# Antibody Fv design against a RING-type zinc finger from Corchorus olitorius

The binder covers a surface of this RING-type zinc finger where a loop rich in aspartates lies beside a helix. Acidic side chains flank the loop's middle stretch of isoleucines, cysteines, a serine and a histidine.

Target sequence: MSDQQENNNNNEAEEFDMADALVMPAPDAKAEADRIRTMVSELPTAPSDDICSICHDDIEQGKQLSCNHVFHQNCIANALIQSGRECPLSRASV

Starting Fv: VH: QVQLQQSGPELVRPGASVKISCKASGYTKKSLLLNWVKQRPGQGLEWIGWIITNSGITKYNEKFKGKATLTVDKSSSTAFMQLSSLTSEDSAVYFCATKVSSSKEYWGQGTTVTVSS VL: DIVMTQAAFSNPVTLGTSASISCRSSKSLLLYDGSALLYWYLQRPGQSPQLLIYRVSNRGSGVPDRFSGSGSGTDFALRISRVEAEDVGVYYCGQITFLPITFGTGTKLELK

A model of the two together, with the target as the first chain:
């Protein structure tokens, strides 16, 4: 038995039409996703020579959480929407 | 060019522990994210976890918590994986791998661990 | 855990013809920004896996243009337009969108 579905299957932001046909989140879920994306966009932007632990690619300019970890903006937004409002590395509240 | 050189094959008894290494060279970054992957004979790939070499931060597949321990020695640019309480299910080839850019990914040559009574 | 499903064997192909290898995930890999962290690897006999395609459709560095990736959501495919002898091996899809990282069981490409 291998189903360890830890992630919410919500997928789409209001501004992305191609994804709407595949997954359309409920209005409450869409609003929460929008709030998270807005909150992430307002986080401090920081340069980083580190790796984004979400996508495993280099960060040049990323978003810094209060725990000082840095991620690509889209990566951290997606992670918070799917897995809850915690830093993926420190588990600190975002 | 980045290279990941792994330690040689290991033949070990059930119940023992083994520590295998992955030495990174030829990179200019301050840090790497090294994944560890298991491949049993004739089977597919199973992710064990990763470690960020600069900070030592790790993430594990839940199935390997208590089995695998990932560490790094920054001074030698060497990552380690220790496997404990070995059983025949642990007999496999173990790879380390890292991305250096979106289009470039490097894999070590693999380390064969054979658990035999 | 996200299960990645592949058939164990492709249909045998003649050199110079095309092949297609499918990968299906048990949950949509589509993220809110329309992207997916879906990768393709080739493991030739006796070798380590080699990156072919990153993020669904982008060729890795040095990968010939006869390899292409496509798909969205739960259904993904790797196409090889002019199969060569060096393409023989096992092809794995893998996803890093959700932890734990999971791979398909592999599809062996065979020549007639």
């Amino acid at each position: 038995m291998s189903d360890q579905q830890e992630n919410n299957n919500n997928n789409e932001a209001e501004e992305f039409d191609m994804a709407d046909a595949l997954v359309m989140p409920a209005p409450d879920a869409k609003a929460e996703a929008d709030r998270i994306r807005t909150m992430v966009s307002e986080l401090p932007t920081a340069p980083s020579d580190d790796i984004c632990s979400i996508c495993h690619d280099d960060i040049e300019q990323g978003k810094q959480l209060s725990c000082n970890h840095v991620f690509h903006q889209n990566c951290i937004a997606n992670a918070l929407i799917q897995s809850g409002r915690e830093c993926p590395l420190s588990r600190a509240s975002v | 060019q980045v290279q990941l050189q792994q330690s040689g094959p290991e033949l070990v008894r059930p119940g023992a522990s083994v520590k295998i290494s992955c030495k990174a060279s030829g990179y200019t970054k301050k840090s790497l994210l090294l994944n560890w992957v298991k491949q049993r004979p004739g089977q597919g790939l199973e992710w064990i976890g990763w470690i960020i070499t600069n900070s030592g931060i790790t993430k594990y597949n839940e199935k390997f918590k208590g089995k695998a321990t990932l560490t790094v020695d920054k001074s030698s640019s060497t990552a380690f994986m220790q496997l404990s309480s070995l059983t025949s299910e642990d007999s496999a080839v173990y790879f380390c791998a890292t991305k250096v850019s979106s289009s470039k990914e490097y894999w070590g040559q693999g380390t064969t661990v054979t658990v035999s009574s | 855990d996200i299960v990645m499903t592949q058939a164990a064997f492709s249909n045998p192909v003649t050199l110079g013809t095309s092949a297609s290898i499918s990968c299906r995930s048990s949950k949509s890999l589509l993220l809110y920004d329309g992207s997916a962290l879906l990768y393709w690897y080739l493991q030739r006999p006796g070798q380590s896996p080699q990156l072919l395609i990153y993020r669904v459709s982008n060729r890795g560095s040095g990968v010939p243009d006869r390899f292409s990736g496509s798909g969205s959501g739960t259904d993904f495919a790797l196409r090889i337009s002019r199969v060569e002898a060096e393409d023989v091996g096992v092809y794995y899809c893998g996803q890093i969108t959700f932890l734990p990282i999971t791979f398909g069981t592999g599809t062996k490409l065979e020549l007639k």

Every structure here, and every judgment that a change strengthens, weakens or preserves binding, comes from computation rather than measurement. Binder residues carry H: for the heavy chain or L: for the light chain, and unprefixed residues belong to the target. Numbering is sequential along each chain and follows no antibody scheme. Each candidate is built on the incumbent, the best design so far, and compared with it.

## H:L32->Y/H:N54->R/H:G56->D/L:L30->T

The H:L32->Y/H:N54->R/H:G56->D/L:L30->T candidate is predicted to engage the target more strongly than the starting design, and becomes the incumbent. In CDR-H2, H:N54 only grazes D50, whereas the longer, positive arginine forms a salt bridge with D49. H:32 stays at the fringe of I51, and H:56 and L:30 make no lasting contact before or after.

Elsewhere, H:S31 gains packing and a hydrogen bond with D50, and L:L37 gains contact with I54. The salt bridge plausibly helps, but no single substitution can be credited.

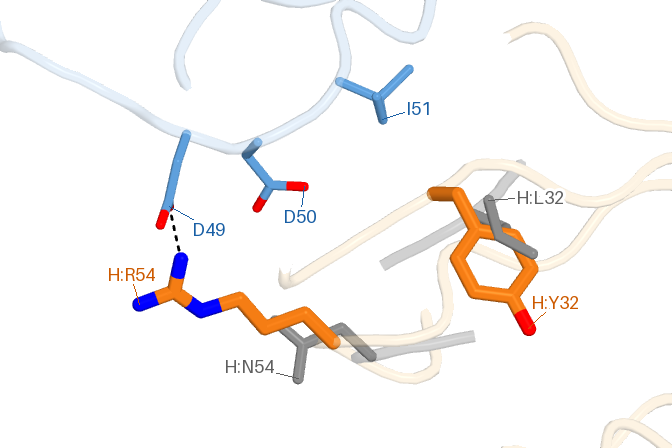
H:N54->R and H:L32->Y with D49, D50 and I51, showing old side chains in gray, new ones in orange and target residues in blue. Each close-up shows one of several predicted models, with close polar atoms joined by dashes; the text goes by what most predictions agree on, which may be fewer bonds.

## L:L37->F

Modelled in the complex, L:L37->F appears to be a weaker binder. The CDR-L1 leucine rests against I54 and C55, while phenylalanine keeps only C55. The heavy chain also loses hydrogen bonds to H56 and the P88 backbone, along with packing on S53, suggesting that the ring shifts how the Fv sits.

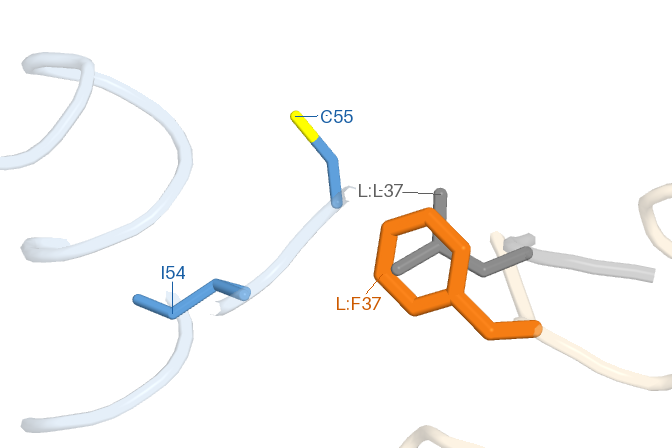
L:L37->F beside target I54 and C55.

## H:L34->F

The call for H:L34->F is a large rise in predicted binding, and the substitution is carried forward. Neither side chain at this CDR-H1 position holds a contact with the target. Nearby, H:S31 now packs against I51 and H:R54 against D49 and D50, while H:K29 loses its packing on D58 and H:L33 its packing on S53. The larger residue may reposition the binding loops from within, though the contacts do not explain the size of the gain.

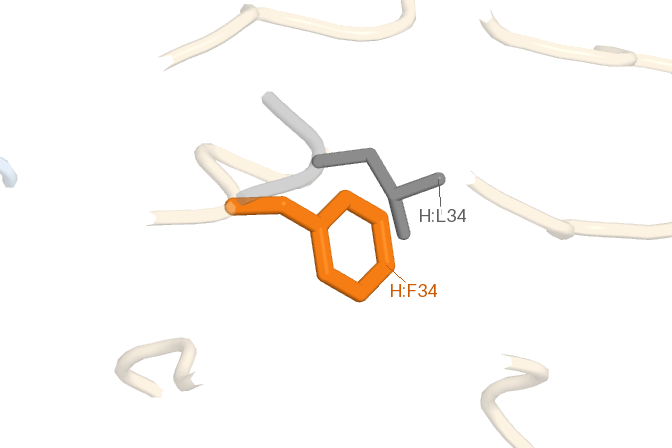
H:L34->F, with no target residue near enough to draw.

## L:F98->D

L:F98->D is likely on par with the incumbent in computed binding, and is not adopted. The CDR-L3 phenylalanine lies against Q82, and aspartate gives up that contact without finding another. This packing seems to contribute little.

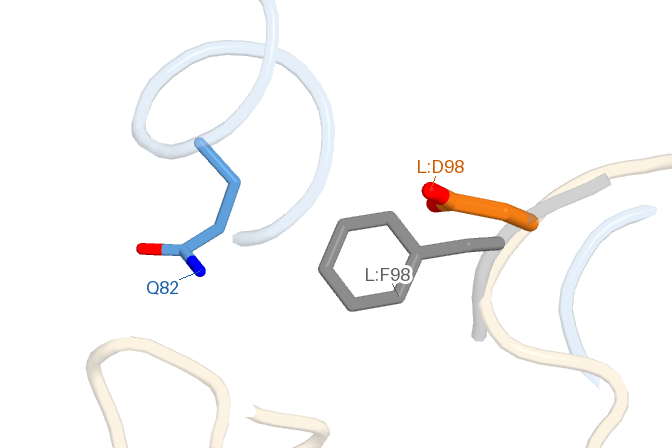
L:F98->D with target Q82.

## L:Y39->W

With L:Y39->W in place, predicted binding is weaker than the incumbent's. Tyrosine brushes C55, tryptophan has no stable target contact, and the hydrogen bond from H:S55 to D50 disappears. A loss on the other chain suggests that the added bulk acts indirectly.

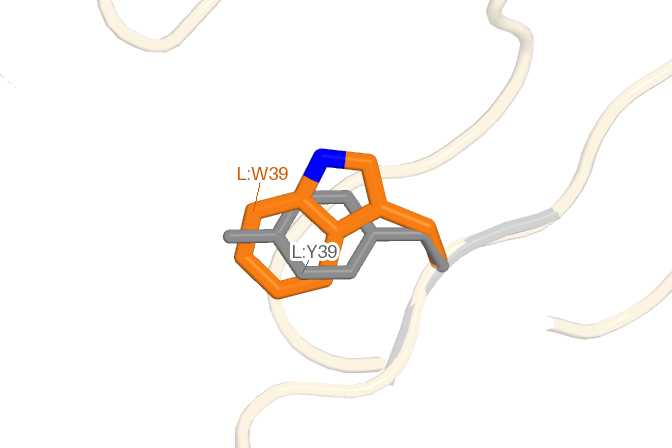
L:Y39->W, with the old binder overlaid on the new pose and no target residue in drawing range.

## H:K29->W

The H:K29->W candidate is predicted to engage the target far less strongly than the incumbent. The CDR-H1 lysine forms a salt bridge with D58, while tryptophan finds no partner. H:K30 switches from D49 to D58, and H:K99 loses its salt bridge with D57. Replacing one charge thus appears to upset pairing at both ends of the acidic loop.

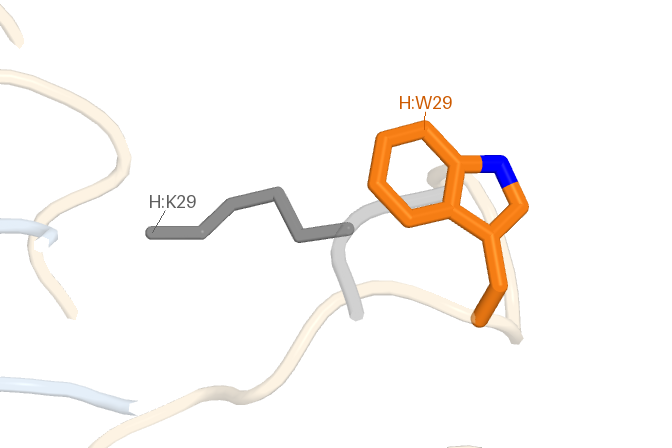
H:K29->W, with the old binder superposed on the new pose and no target residue close enough to show.

## H:L33->F

In the model, H:L33->F looks like a much weaker binder. The CDR-H1 leucine sits against I51 and H56, and with phenylalanine the Fv cannot be placed reliably on the target. The site may be too snug for a rigid ring, but there are no dependable new contacts to confirm this.

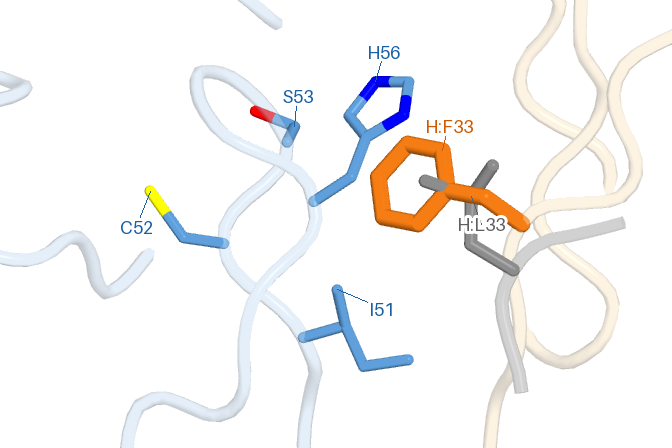
H:L33->F among target I51, C52, S53 and H56.

## H:S55->K

For H:S55->K, predicted binding is down. The CDR-H2 serine hydrogen-bonds to D50, which lysine hardly reaches despite its complementary charge. H:S31 also loses its packing on I51, and H:R54 its packing on D49 and D50. A short polar side chain seems to fit here better than a long one.

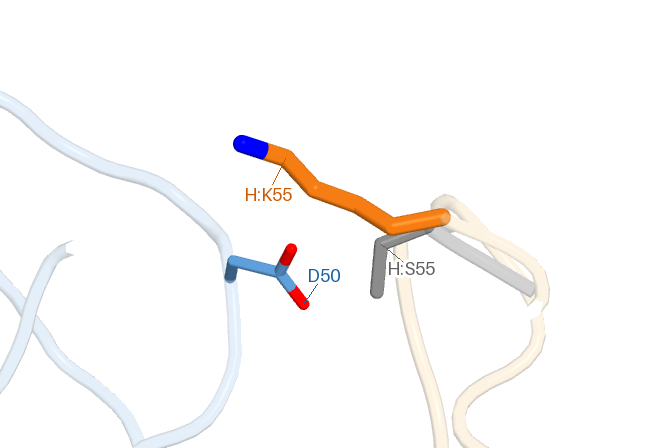
H:S55->K next to target D50.

## H:Y32->R

H:Y32->R is expected to bind more loosely than the incumbent. Tyrosine only skims I51, whereas arginine forms a salt bridge with D58. However, H:K30 loses both packing and its salt bridge with D49, and H:S31 comes away from I51. These losses apparently outweigh the new pairing.

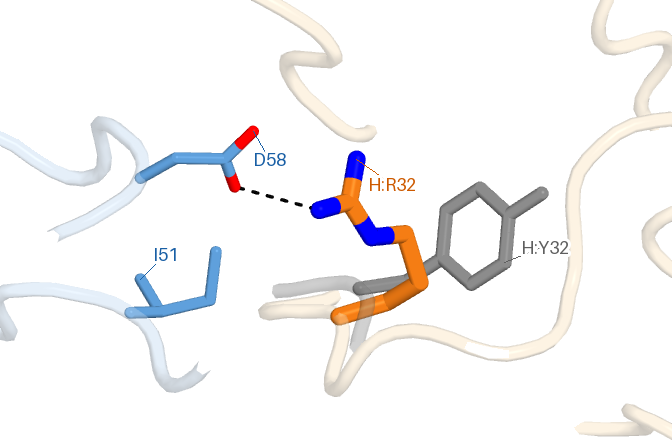
H:Y32->R with target I51 and D58.

## H:S31->T/H:R54->K/L:L31->V/L:R55->A

With H:S31->T/H:R54->K/L:L31->V/L:R55->A in place, computed binding is weaker. Threonine keeps serine's packing on D50 and I51 but lacks its hydrogen bond to D50. Lysine retains the contacts with D49 but drops arginine's packing on D50. Valine still meets N78, while alanine removes a salt bridge with D57.

H:S55 loses its hydrogen bond to D50 as well. A poorer grip on D50 is a reasonable explanation, although the effects of the substitutions cannot be separated.

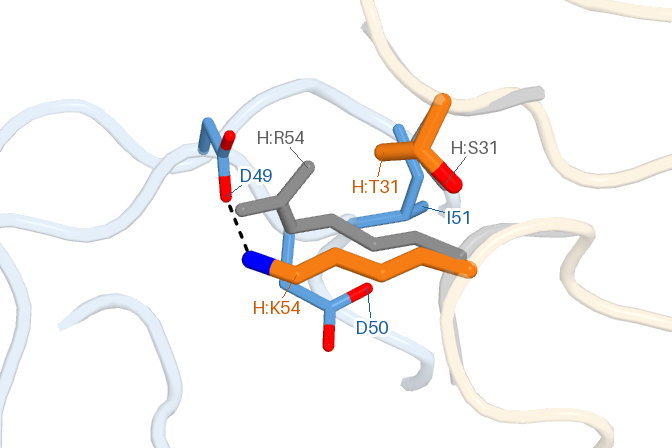
H:S31->T and H:R54->K with target D49, D50 and I51.

## H:S101->Y

The H:S101->Y candidate is predicted to engage the target about as strongly as the incumbent, and is not kept. In CDR-H3, serine and tyrosine alike make only glancing contact with D57. H:K99 gains a hydrogen bond to the C55 backbone, with no evident benefit.

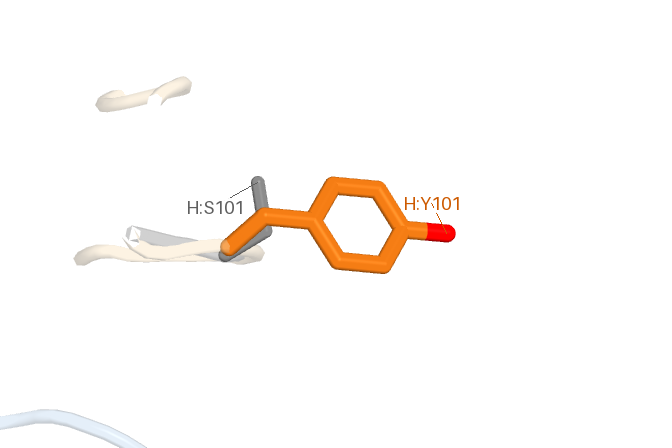
H:S101->Y, with no target residue close enough to draw.

## H:S55->R

As modelled, H:S55->R seems a weaker binder. Arginine replaces serine's hydrogen bond to D50 with packing and a salt bridge, and H:W50 and H:K59 gain contact with L89. Yet H:S31 loses I51, just as it does with lysine at H:55. Both long cations may disturb the fit of neighboring CDR-H1, even when the charge finds a partner.

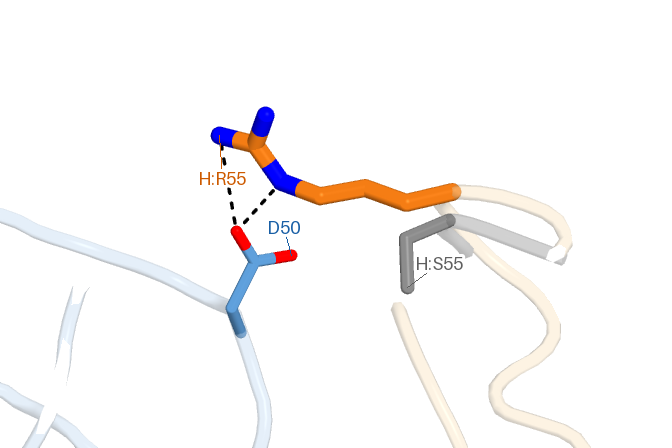
H:S55->R beside target D50.

## L:R55->L

The call for L:R55->L is that predicted binding stays flat, so the incumbent stands. Leucine gives up the CDR-L2 salt bridge with D57, and L:L37 loses contact with C55. The bridge appears dispensable, perhaps because H:K99 also pairs with D57. This hints that L:R55->A is not the main cause of the earlier combination's decline.

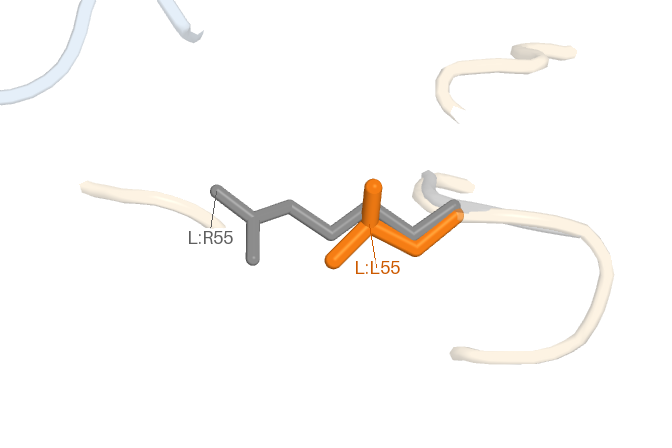
L:R55->L, with the old binder laid over the new pose and no target residue within drawing distance.

## H:K99->S

H:K99->S is computed to be a looser binder than the incumbent. The CDR-H3 lysine lies against H56 and forms a salt bridge with D57, while serine scarcely reaches H56. L:R55 also loses D57, leaving that aspartate without either salt bridge, and H:S31 loses I51. A new hydrogen bond from the H:S102 backbone to D57 and packing of L:L31 on Q82 apparently fail to compensate.

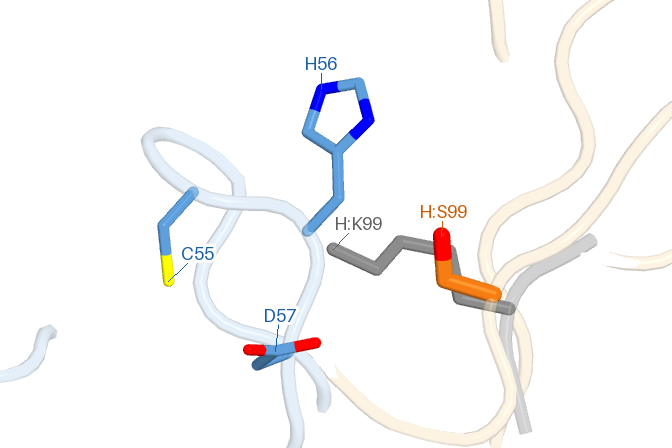
H:K99->S with target C55, H56 and D57.

## H:R54->N/L:L31->E/L:L37->F/L:I96->A

With H:R54->N/L:L31->E/L:L37->F/L:I96->A in place, predicted binding is far weaker, and no trustworthy arrangement of the complex emerges. In the incumbent, H:R54 contacts D49 and D50, L:L31 meets N78, L:L37 covers I54 and C55, and L:I96 covers C55 and H56. L:L37->F is unfavorable alone in an earlier incumbent, but each substitution's share of this loss is unknown.

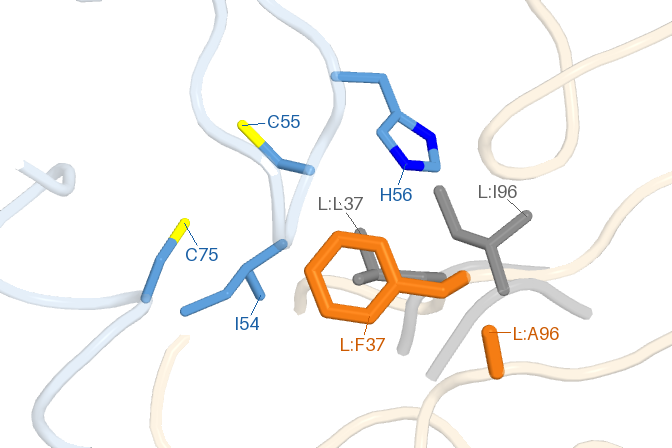
L:L37->F and L:I96->A with target I54, C55, H56 and C75.

## L:L31->Y

The L:L31->Y candidate is predicted to engage the target more strongly, and becomes the incumbent. The CDR-L1 leucine contacts N78, and tyrosine keeps that contact while reaching Q82, a helical turn away. Its longer aromatic side chain probably covers this polar helix face more fully.

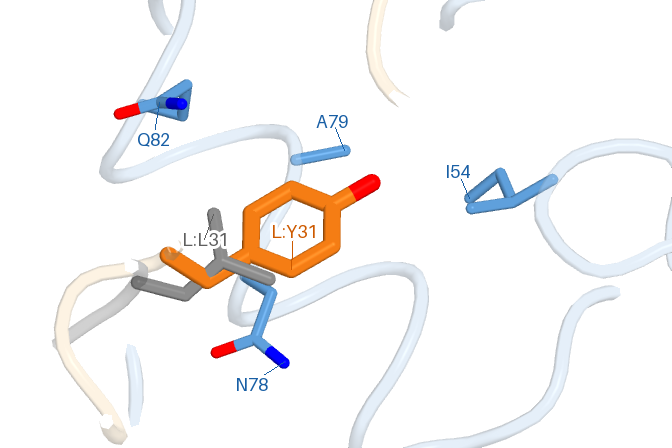
L:L31->Y with target I54, N78, A79 and Q82.

## H:L33->R

Modelled with the target, H:L33->R appears to be a far weaker binder. Leucine packs against I51 and H56, whereas arginine leaves the binding geometry unresolved. Together with the phenylalanine result, this suggests that the site needs leucine's size and aliphatic character, despite the acidic residues around it.

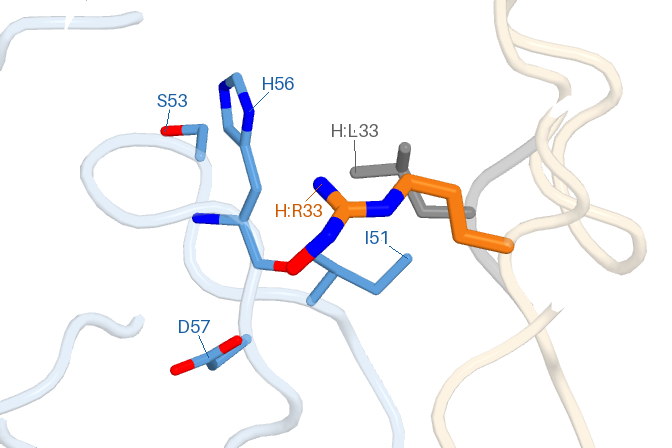
H:L33->R among target I51, S53, H56 and D57.

## The resulting design and what the target wants

The best design is H:L32->Y/H:L34->F/H:N54->R/H:G56->D/L:L30->T/L:L31->Y. Its predicted binding is far stronger than the starting design's, and its interface is modelled with confidence.

Final Fv: VH: QVQLQQSGPELVRPGASVKISCKASGYTKKSYLFNWVKQRPGQGLEWIGWIITRSDITKYNEKFKGKATLTVDKSSSTAFMQLSSLTSEDSAVYFCATKVSSSKEYWGQGTTVTVSS VL: DIVMTQAAFSNPVTLGTSASISCRSSKSLTYYDGSALLYWYLQRPGQSPQLLIYRVSNRGSGVPDRFSGSGSGTDFALRISRVEAEDVGVYYCGQITFLPITFGTGTKLELK

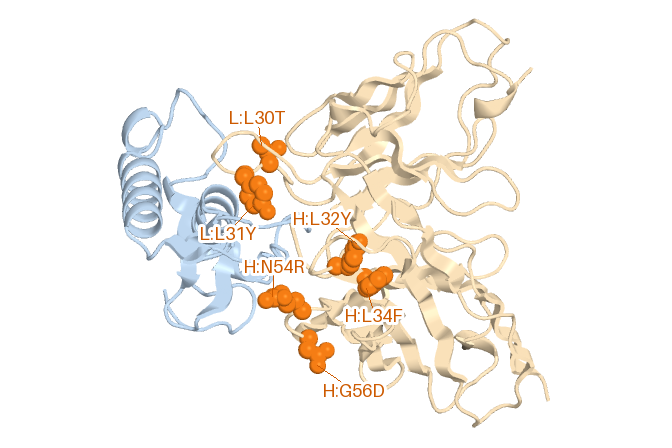
The whole final complex, with the target in pale blue, the binder in pale orange and side chains that differ from the start as orange spheres.

The predictions favor positive side chains at particular places along the acidic loop: H:K29 at D58, H:K99 at D57, and H:K30 and H:R54 at D49, though the last two are never changed in isolation. D50 appears best served by the small hydroxyl side chains of H:S31 and H:S55. Extra positive charge at H:32 or H:55 is disfavored even when it forms a salt bridge.

Over the middle of the loop, the models favor aliphatic residues: leucine at H:33 above all, leucine at L:37 and, less certainly, isoleucine at L:96. Aromatics are favored at H:34, where phenylalanine seems to act indirectly, and at L:31, where tyrosine meets the helix. The substitutions tried singly at L:55, L:98 and H:101 make little predicted difference. The predictions argue against phenylalanine or arginine at H:33, extra bulk at L:37 or L:39, and giving up the lysine at H:29 or H:99.